# Nanobody mutations against a RusA family endodeoxyribonuclease

The target is a RusA family crossover junction endodeoxyribonuclease from Mycobacteriales.

Target sequence: MAAFAAMAGRPIFTGAIDVTLNFVLPRPKSTPKTRTPAATKRPDLDKLERACLDALTNVVFGDDSQVISLTGYKRIAQIGETAGVHIQIEADA

Starting nanobody, numbered sequentially along the chain: QVQLVESGGGLVQAGGSLRLSCAASRSMSNILKIGWYRQAPGKQRELVADITNYGETRYADSVKGRFTIARDNAKNTAYLQMNSLKPEDTAVYYCNALENDGSLYLLWGQGTQVTVSS

Modelled complex:
């Protein structure tokens, strides 16, 4: 089985990487229409990070042990903002 | 950023089948991986199946042999065929895509309820 196919023939990251994850969570229905509260309820940030790294495996990198720096943030989406995760990855060496 | 709309969920008896669809709002050529996660009440969200832009698939052990994932790039849609459904498959199923359109984003749909009655 092909281990990792690079997009457009380029290799996936094969060495140490720094990963930054910005989680934008959907607004709960109970959220005020006039402000955005802090994301202080489940899911926990560390569980979000684990799920995201699993999604990147075999596409961006082969093994999450390659991640030597992981920075994560979570917040509730602003009104009209699409929920999701912004992902930044940089080779460390 | 791509937007994802799930459909095909519902109520089904054990042993039955459902086919989930996840329609992407723009070309799937930039979607590196697309698939489904599910979350039952009181449980963590878990991977069900995904498929990469080069055709590699993953399945949770609990669904292997019963579920099949496919992507149809011409229709900008991914499908999850769920056969031999069991009550433990009851969950909200979320479509999930990893998109690279110059920036790398991981995006979820709103979820579709699948309920399997005994």
């Amino acid at each position: 089985m092909a281990a990792f196919a690079a997009m457009a023939g380029r290799p996936i990251f094969t060495g140490a990487i720094d990963v930054t994850l910005n989680f934008v969570l959907p607004r709960p229905k109970s959220t005020p229409k006039t402000r955005t509260p802090a994301a202080t309820k489940r899911p926990d940030l560390d569980k979000l990070e684990r799920a995201c790294l699993d999604a990147l495996t075999n596409v961006v990198f082969g093994d999450d042990s390659q991640v030597i720096s992981l920075t994560g943030y979570k917040r509730i989406a602003q009104i009209g903002e699409t929920a999701g995760v912004h992902i930044q990855i940089e080779a460390d060496a | 950023q791509v937007q994802l709309v799930e459909s095909g969920g519902g109520l089904v008896q054990a042993g039955g089948s459902l086919r989930l669809s996840c329609a992407a709002s723009r070309s799937m050529s930039n979607i590196l991986k697309i698939g489904w996660y599910r979350q039952a009440p009181g449980k963590q969200r878990e991977l069900v199946a995904d498929i990469t832009n080069y055709g590699e698939t993953r399945y949770a052990d609990s669904v292997k042999g019963r579920f099949t994932i496919a992507r149809d790039n011409a229709k900008n849609t991914a499908y999850l065929q769920m056969n031999s459904l069991k009550p433990e498959d009851t969950a909200v199923y979320y479509c999930n895509a990893l998109e690279n359109d110059g920036s790398l984003y991981l995006l979820w749909g709103q979820g579709t309820q699948v309920t399997v009655s005994s």

All structures and outcomes described here are predictions from a structural model, unverified by experiment.

## Trial 1

Does p.Thr52Leu, in the binder's CDR2, compromise recognition of the target?

Result: No, predicted recognition is about the same, and the starting design remains the reference. Threonine only grazes target Val59, and leucine only grazes target Arg10. Binder Lys33 and Tyr54 lose their hydrogen bonds to the target backbone, apparently at little net cost.

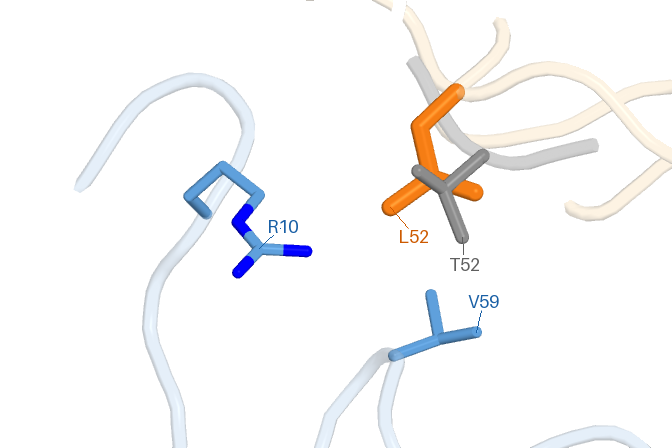
The p.Thr52Leu site, with the old side chain in gray, the new one in orange, and target Arg10 and Val59 in blue. The close-ups each come from a single predicted structure, whose polar contacts are dashed; the text goes by what most predictions agree on, which may be fewer bonds.

## Trial 2

Is the variant with p.Asn100Tyr and p.Leu104Met, both in CDR3, worth pursuing for binding?

Result: Not for binding, which is predicted to be essentially unchanged. The reference stands. Tyr100 reaches target Ala2, where asparagine had no lasting contact. Met104 keeps leucine's packing and backbone hydrogen bond with target Ile87 and adds target Val60. Extra contacts do not necessarily bring a gain.

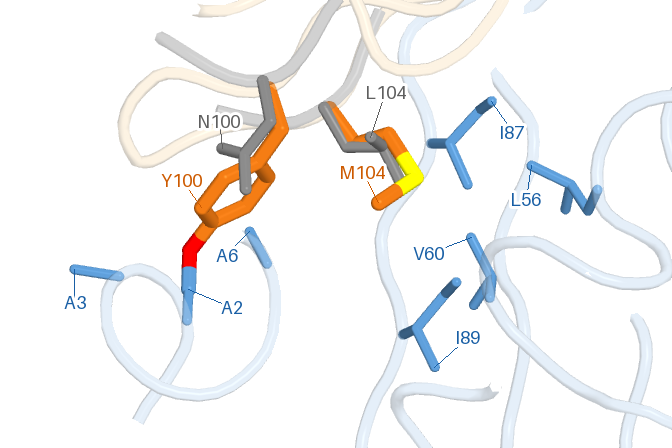
The p.Asn100Tyr and p.Leu104Met sites, with target Ala2, Val60 and Ile87.

## Trial 3

Are p.Thr52Trp in CDR2 and p.Leu106Trp in CDR3 likely to make the binder stickier toward the target?

Result: No, likely far less sticky, and both are dropped. The model cannot place this variant reliably. Binder Leu106 normally lies between the target's helix (Cys52, Ala55) and strand (Val85). A bulky indole may not fit there, although Trp52 could also be responsible.

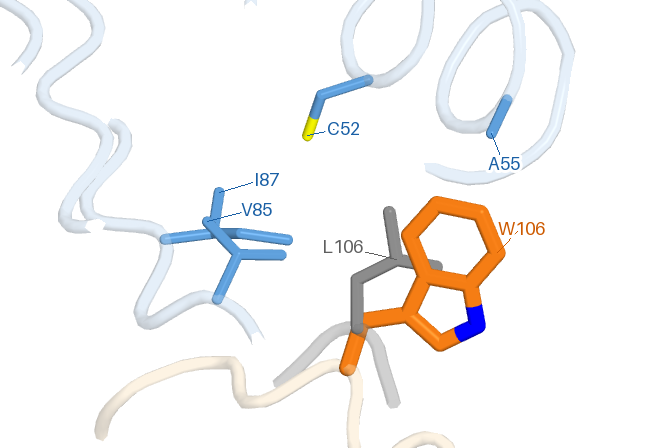
The p.Leu106Trp site, with target Cys52, Ala55 and Val85.

## Trial 4

Do p.Leu98Tyr and p.Tyr105Asn, both in CDR3, reduce the binder's affinity for the target?

Result: Yes, predicted affinity falls sharply, so the reference holds. In it, binder Leu98 meets the hydrophobic target residues Leu56 and Val59, and Tyr105 rests against target His86. The variant has no dependable docking arrangement. Crowding at 98, loss of the ring at 105, or both could explain that.

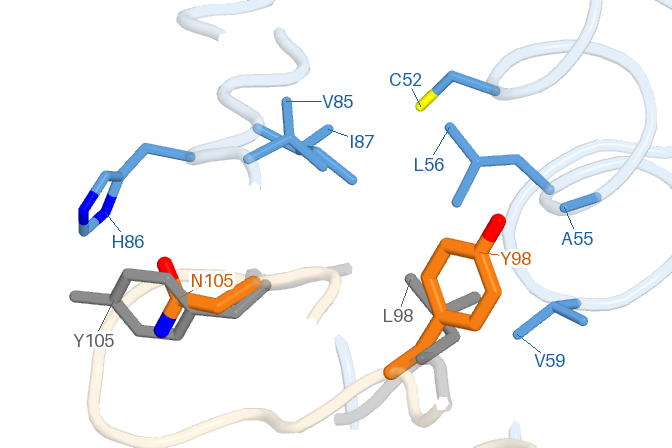
The p.Leu98Tyr and p.Tyr105Asn sites, with target Leu56, Val59 and His86.

## Trial 5

Does the variant with p.Leu98Ile and p.Tyr105Trp enhance binding to the target?

Result: Yes, it is predicted to enhance binding and becomes the reference. Ile98 retains target Leu56 and Val59 and adds Ala55. Trp105 extends from target His86 across Gly84 and Val85. A broad ring plausibly suits this stretch of strand, where glycine leaves the backbone exposed, but this trial cannot divide the credit.

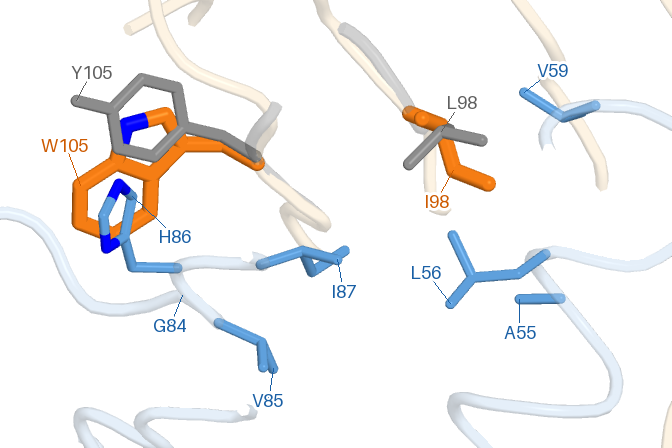
The p.Leu98Ile and p.Tyr105Trp sites, with target Ala55, Leu56, Val59 and Gly84 to His86.

## Trial 6

Would p.Tyr54Phe in CDR2 and p.Leu106Gly in CDR3 leave the binder binding any differently from the reference?

Result: Yes, more weakly in the model, and neither is kept. Lacking a hydroxyl, Phe54 loses the hydrogen bond to the backbone of target Asn58 and shifts from target Ala6 and Gly9 to Gly9 and Arg10. Gly106 keeps the backbone bond with target Val85 but gives up all side-chain packing. Binder Ile98 and Trp105 also lose some contact, and a new salt bridge from binder Glu56 to target Arg10 does not compensate.

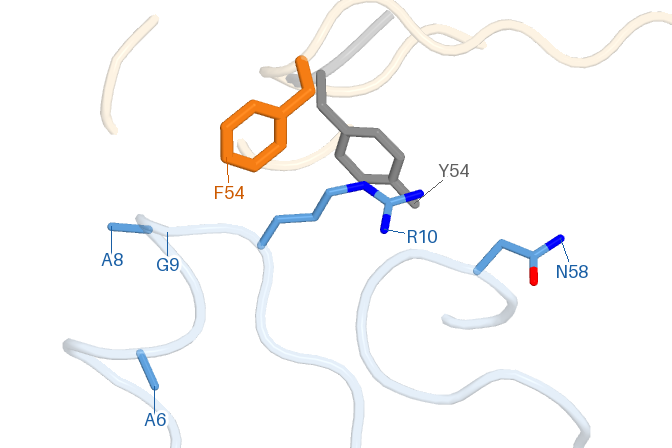
The p.Tyr54Phe site, with target Ala6, Gly9, Arg10 and Asn58.

## Trial 7

Do p.Lys33Thr in CDR1 and p.Trp105Tyr in CDR3 compromise recognition of the target?

Result: Yes, predicted recognition is compromised, and the reference stays. Thr33 still touches target Val59 but lacks lysine's hydrogen bonds to the backbone of target Ala55 and Thr57. Tyr105 covers only target His86. Binder Arg58 gains a bond to target Thr57, while binder Tyr54 loses its bond to target Asn58. Either mutation could account for the decline.

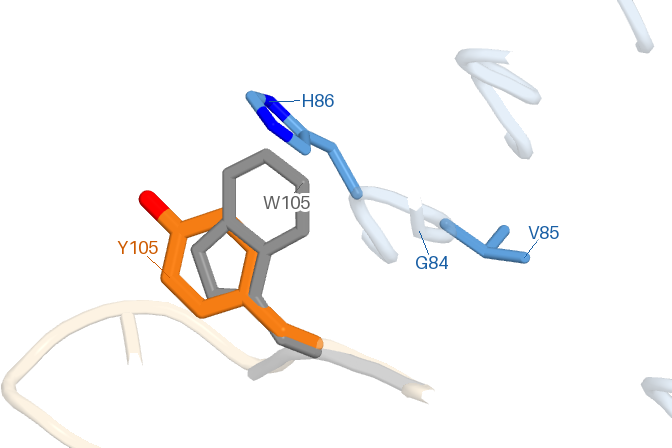
The p.Trp105Tyr site, with target Gly84, Val85 and His86.

## Trial 8

Is the p.Leu106Pro variant worth pursuing for binding?

Result: No, it is predicted to bind far worse and is discarded. No trustworthy complex emerges. Binder Leu106 hydrogen-bonds with target Val85 backbone to backbone, as paired strands do. Proline lacks an amide hydrogen and constrains the chain, so it probably disrupts this pairing.

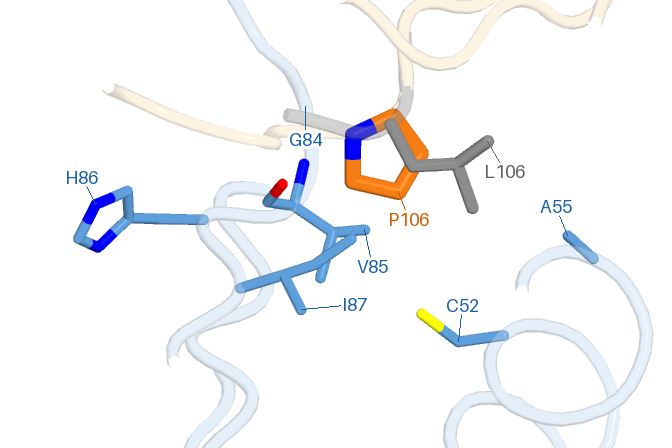
The p.Leu106Pro variant laid onto the reference's pose, with target Cys52, Ala55 and Val85.

## Trial 9

Are p.Trp105Asp and p.Leu106Phe likely to make the binder stickier?

Result: No, likely much less sticky, so the reference is retained. The binding geometry is too uncertain to yield contacts. Aspartate replaces the broad ring over target Gly84 to His86 with a small charged group, while phenylalanine may crowd the space beside target Cys52, Ala55 and Val85. Their effects cannot be separated.

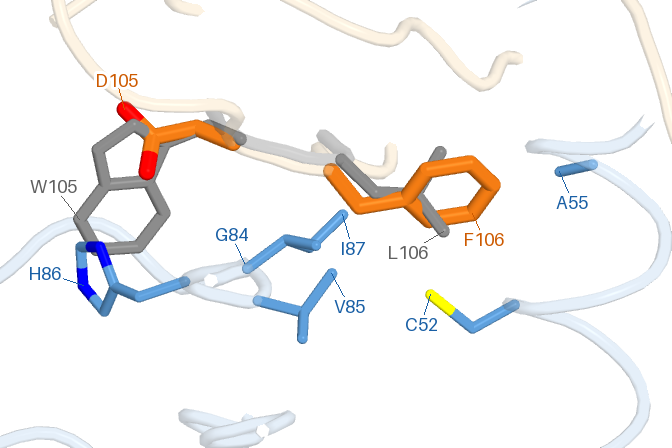
The p.Trp105Asp and p.Leu106Phe sites, with target Cys52, Ala55 and Gly84 to His86.

## Trial 10

Does p.Lys33Asn reduce the binder's affinity for the target?

Result: No, it raises predicted affinity, and this variant becomes the reference. Asn33 stays against target Val59 but gives up the hydrogen bonds to target Ala55 and Thr57. Binder Leu106 also loses touch with target Cys52 and Ala55. The contacts do not explain the gain; perhaps a long, charged lysine is costly to confine here.

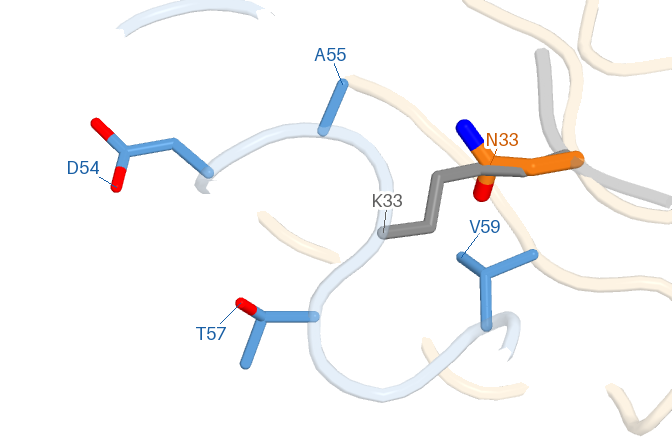
The p.Lys33Asn site, with target Ala55, Thr57 and Val59.

## Trial 11

Does the p.Leu104Gly variant enhance binding to the target?

Result: No, it reduces computed binding and is set aside. The backbone hydrogen bond with target Ile87 survives, but leucine's packing against target Phe4 and Ile87 disappears. Lost hydrophobic contact, possibly along with a floppier CDR3, is the likely cause.

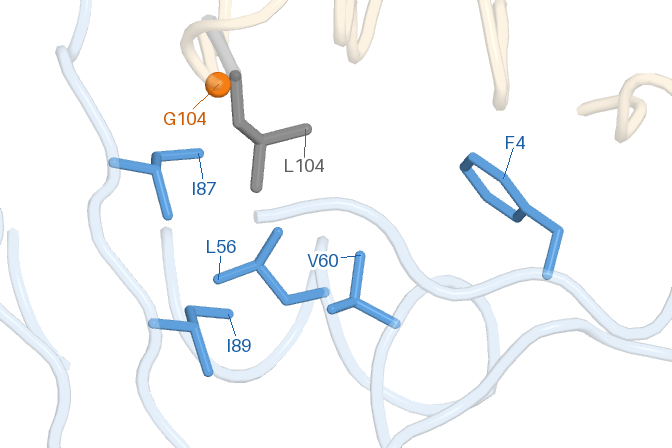
The p.Leu104Gly site, with target Phe4 and Ile87.

## Trial 12

Would p.Trp105Tyr alone leave the binder binding any differently from the reference?

Result: Yes, it is expected to bind more weakly, so tryptophan stays. The smaller ring keeps target His86 but uncovers Gly84 and Val85, and binder Tyr54 slips away from target Arg10. This isolates tryptophan's advantage and suggests that position 105 contributed to the outcomes of trials 5 and 7.

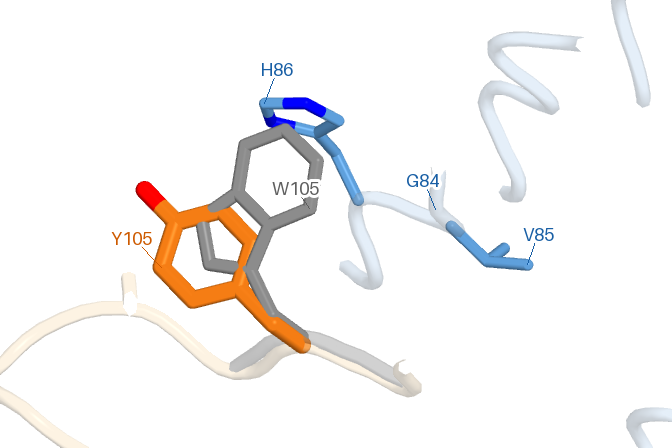
The p.Trp105Tyr site, with target Gly84, Val85 and His86.

## Trial 13

Does p.Trp105Thr compromise recognition of the target?

Result: Yes, predicted recognition is severely compromised, and the reference is unchanged. Threonine merely brushes target Val85, His86 and Ile87. The order of tryptophan, then tyrosine, then threonine suggests that this position rewards a large, flat surface laid over the target strand.

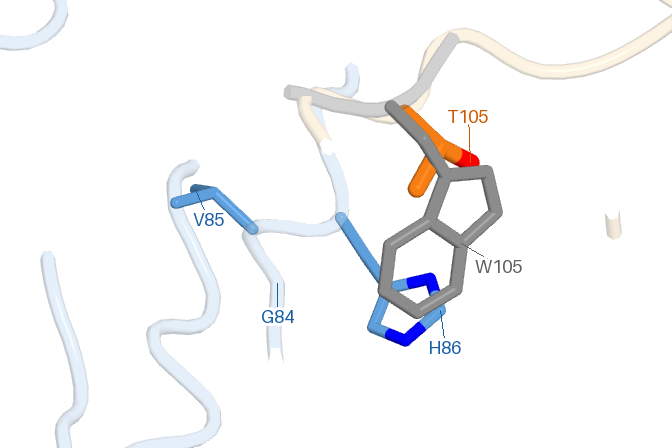
The p.Trp105Thr site, with target Gly84, Val85 and His86.

## Trial 14

Is the variant with p.Ser103Glu and p.Leu106Met, both in CDR3, worth pursuing for binding?

Result: Yes, it is predicted to bind better and becomes the reference. Glu103 hydrogen-bonds to target His86, which serine hardly reached. Met106 preserves the packing and backbone bond with target Val85 and regains contact with target Cys52. A carboxylate suits histidine, and flexible methionine may fit well between helix and strand, but neither mutation is tested alone.

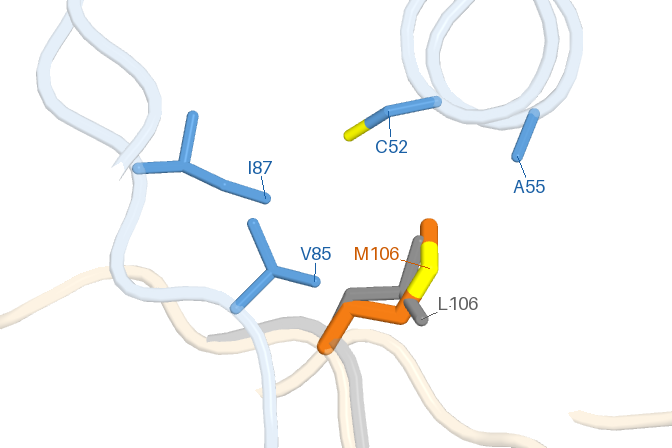
The p.Leu106Met site, with target Cys52, Ala55 and Val85.

## Trial 15

Are p.Asn33Asp in CDR1 and p.Asn53Ser in CDR2 likely to make the binder stickier?

Result: No, stickiness is likely unchanged, and the reference stands. Asp33 sits against target Val59 just as the similarly shaped asparagine does. Ser53 gives up only a marginal contact with target Arg10, so the interface changes little.

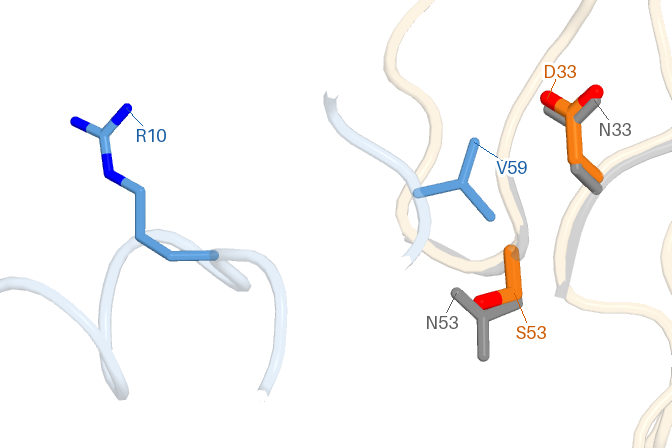
The p.Asn33Asp and p.Asn53Ser sites, with target Arg10 and Val59.

## Trial 16

Do p.Leu104Tyr and p.Met106Leu reduce the binder's affinity for the target?

Result: Yes, they reduce modelled affinity, and neither is adopted. Tyr104 keeps its hold on target Ile87 and adds Phe13 and Val60. However, Leu106 loses target Cys52, and binder Arg58 loses its bond to target Ala55. These losses may outweigh the added packing, or tyrosine may itself fit poorly.

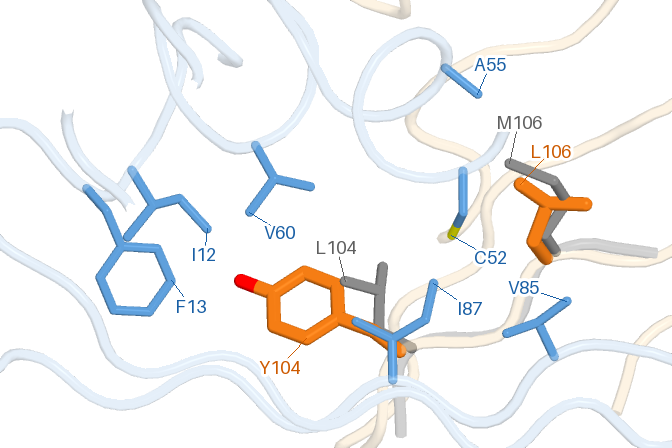
The p.Leu104Tyr and p.Met106Leu sites, with target Phe13, Cys52, Val60, Val85 and Ile87.

## Trial 17

Does the variant with p.Tyr54Phe and p.Arg58Glu, both in CDR2, enhance binding to the target?

Result: No, it reduces predicted binding, so the reference holds. Phe54 keeps target Ala8 but loses Arg10 and the hydrogen bond to Asn58. Binder Arg58 bonds to the backbone of target Asp54, Ala55 and Thr57, whereas Glu58 makes no stable contact. The carbonyls at the end of a helix generally suit a positive hydrogen-bond donor, which glutamate is not, although either mutation may contribute.

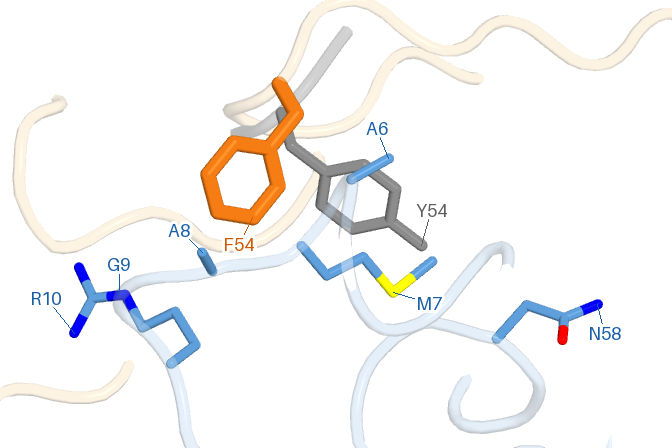
The p.Tyr54Phe site, with target Ala8, Arg10 and Asn58.

## Trial 18

Would p.Tyr54Met and p.Arg58Trp leave the binder binding any differently from the reference?

Result: Yes, far more weakly by prediction, and both are dropped. Neither new side chain engages the target consistently, so the tyrosine's packing and the hydrogen bonds from both positions vanish. The drop exceeds that in trial 17, perhaps because Phe54 there still offered a ring to target Ala8.

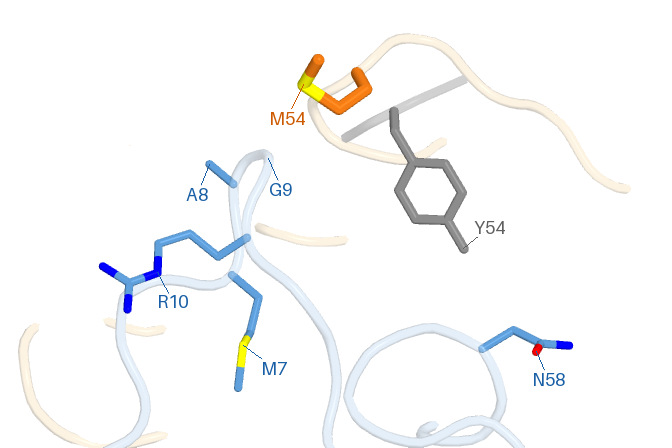
The p.Tyr54Met site, with target Ala8, Arg10 and Asn58.

## Trial 19

Do p.Thr52Asn and p.Ile98Leu compromise recognition of the target?

Result: Yes, predicted recognition suffers, and the reference stays. Position 52 remains peripheral, skimming target Asn58. Leu98 keeps target Leu56 but loses Ala55 and Val59. Nearby, binder Leu32 leaves target Val59, binder Tyr54 swaps its bond from target Asn58 to Gly9, and binder Arg58 loses target Asp54. Isoleucine's branching may fit this patch better, though Asn52 could share the blame.

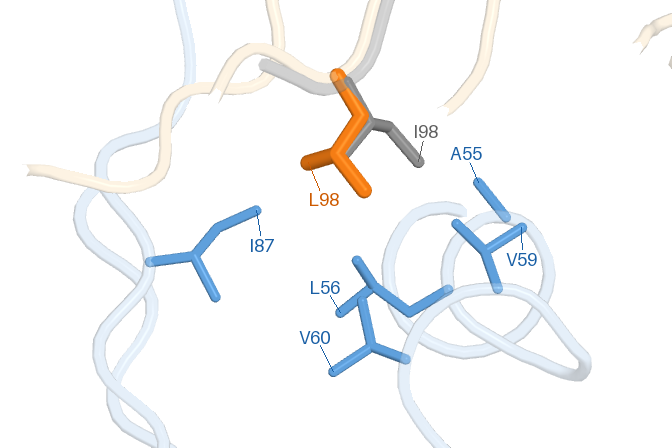
The p.Ile98Leu site, with target Ala55, Leu56 and Val59.

## The best design

The best design comes from trial 14 and carries p.Lys33Asn, p.Leu98Ile, p.Ser103Glu, p.Tyr105Trp and p.Leu106Met. It is predicted to bind far better than the starting nanobody, with a confidently modelled interface.

Final sequence: QVQLVESGGGLVQAGGSLRLSCAASRSMSNILNIGWYRQAPGKQRELVADITNYGETRYADSVKGRFTIARDNAKNTAYLQMNSLKPEDTAVYYCNAIENDGELWMLWGQGTQVTVSS

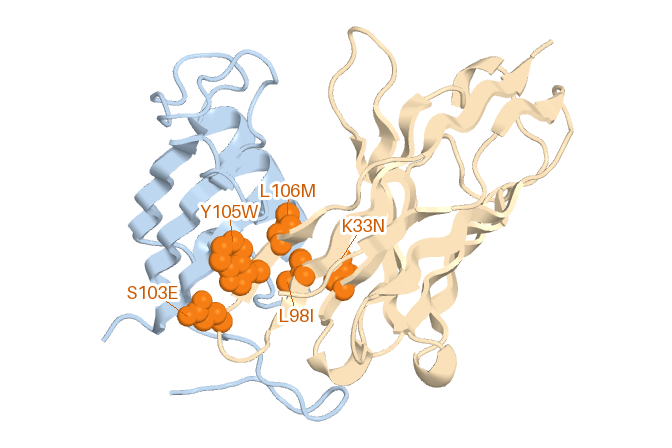
The whole final complex, with the target in pale blue, the binder in pale orange and the mutated side chains as orange spheres.

## What this target wants from a binder

The predictions favor a CDR3 that pairs with the target strand at Val85 and Ile87, through the backbone of binder positions 106 and 104. They favor a hydrophobic side chain such as leucine at 104, tryptophan at 105 and a flexible aliphatic residue at 106. Methionine at 106 does best in combination with Glu103, which bonds to target His86.

Around the end of the target helix, the favored design places Ile98 against target Ala55, Leu56 and Val59, with binder Leu32 also meeting Val59. At binder position 33, asparagine is preferred to lysine, and aspartate appears tolerated. Binder Tyr54 and Arg58 supply hydrogen bonds to the target backbone and look worth keeping.

The predictions disfavor glycine at 104, a smaller side chain at 105 and proline at 106. Aromatic residues at 98 or 106, glycine at 106, and replacements for Tyr54 or Arg58 also fare poorly, although these are tested only alongside other mutations.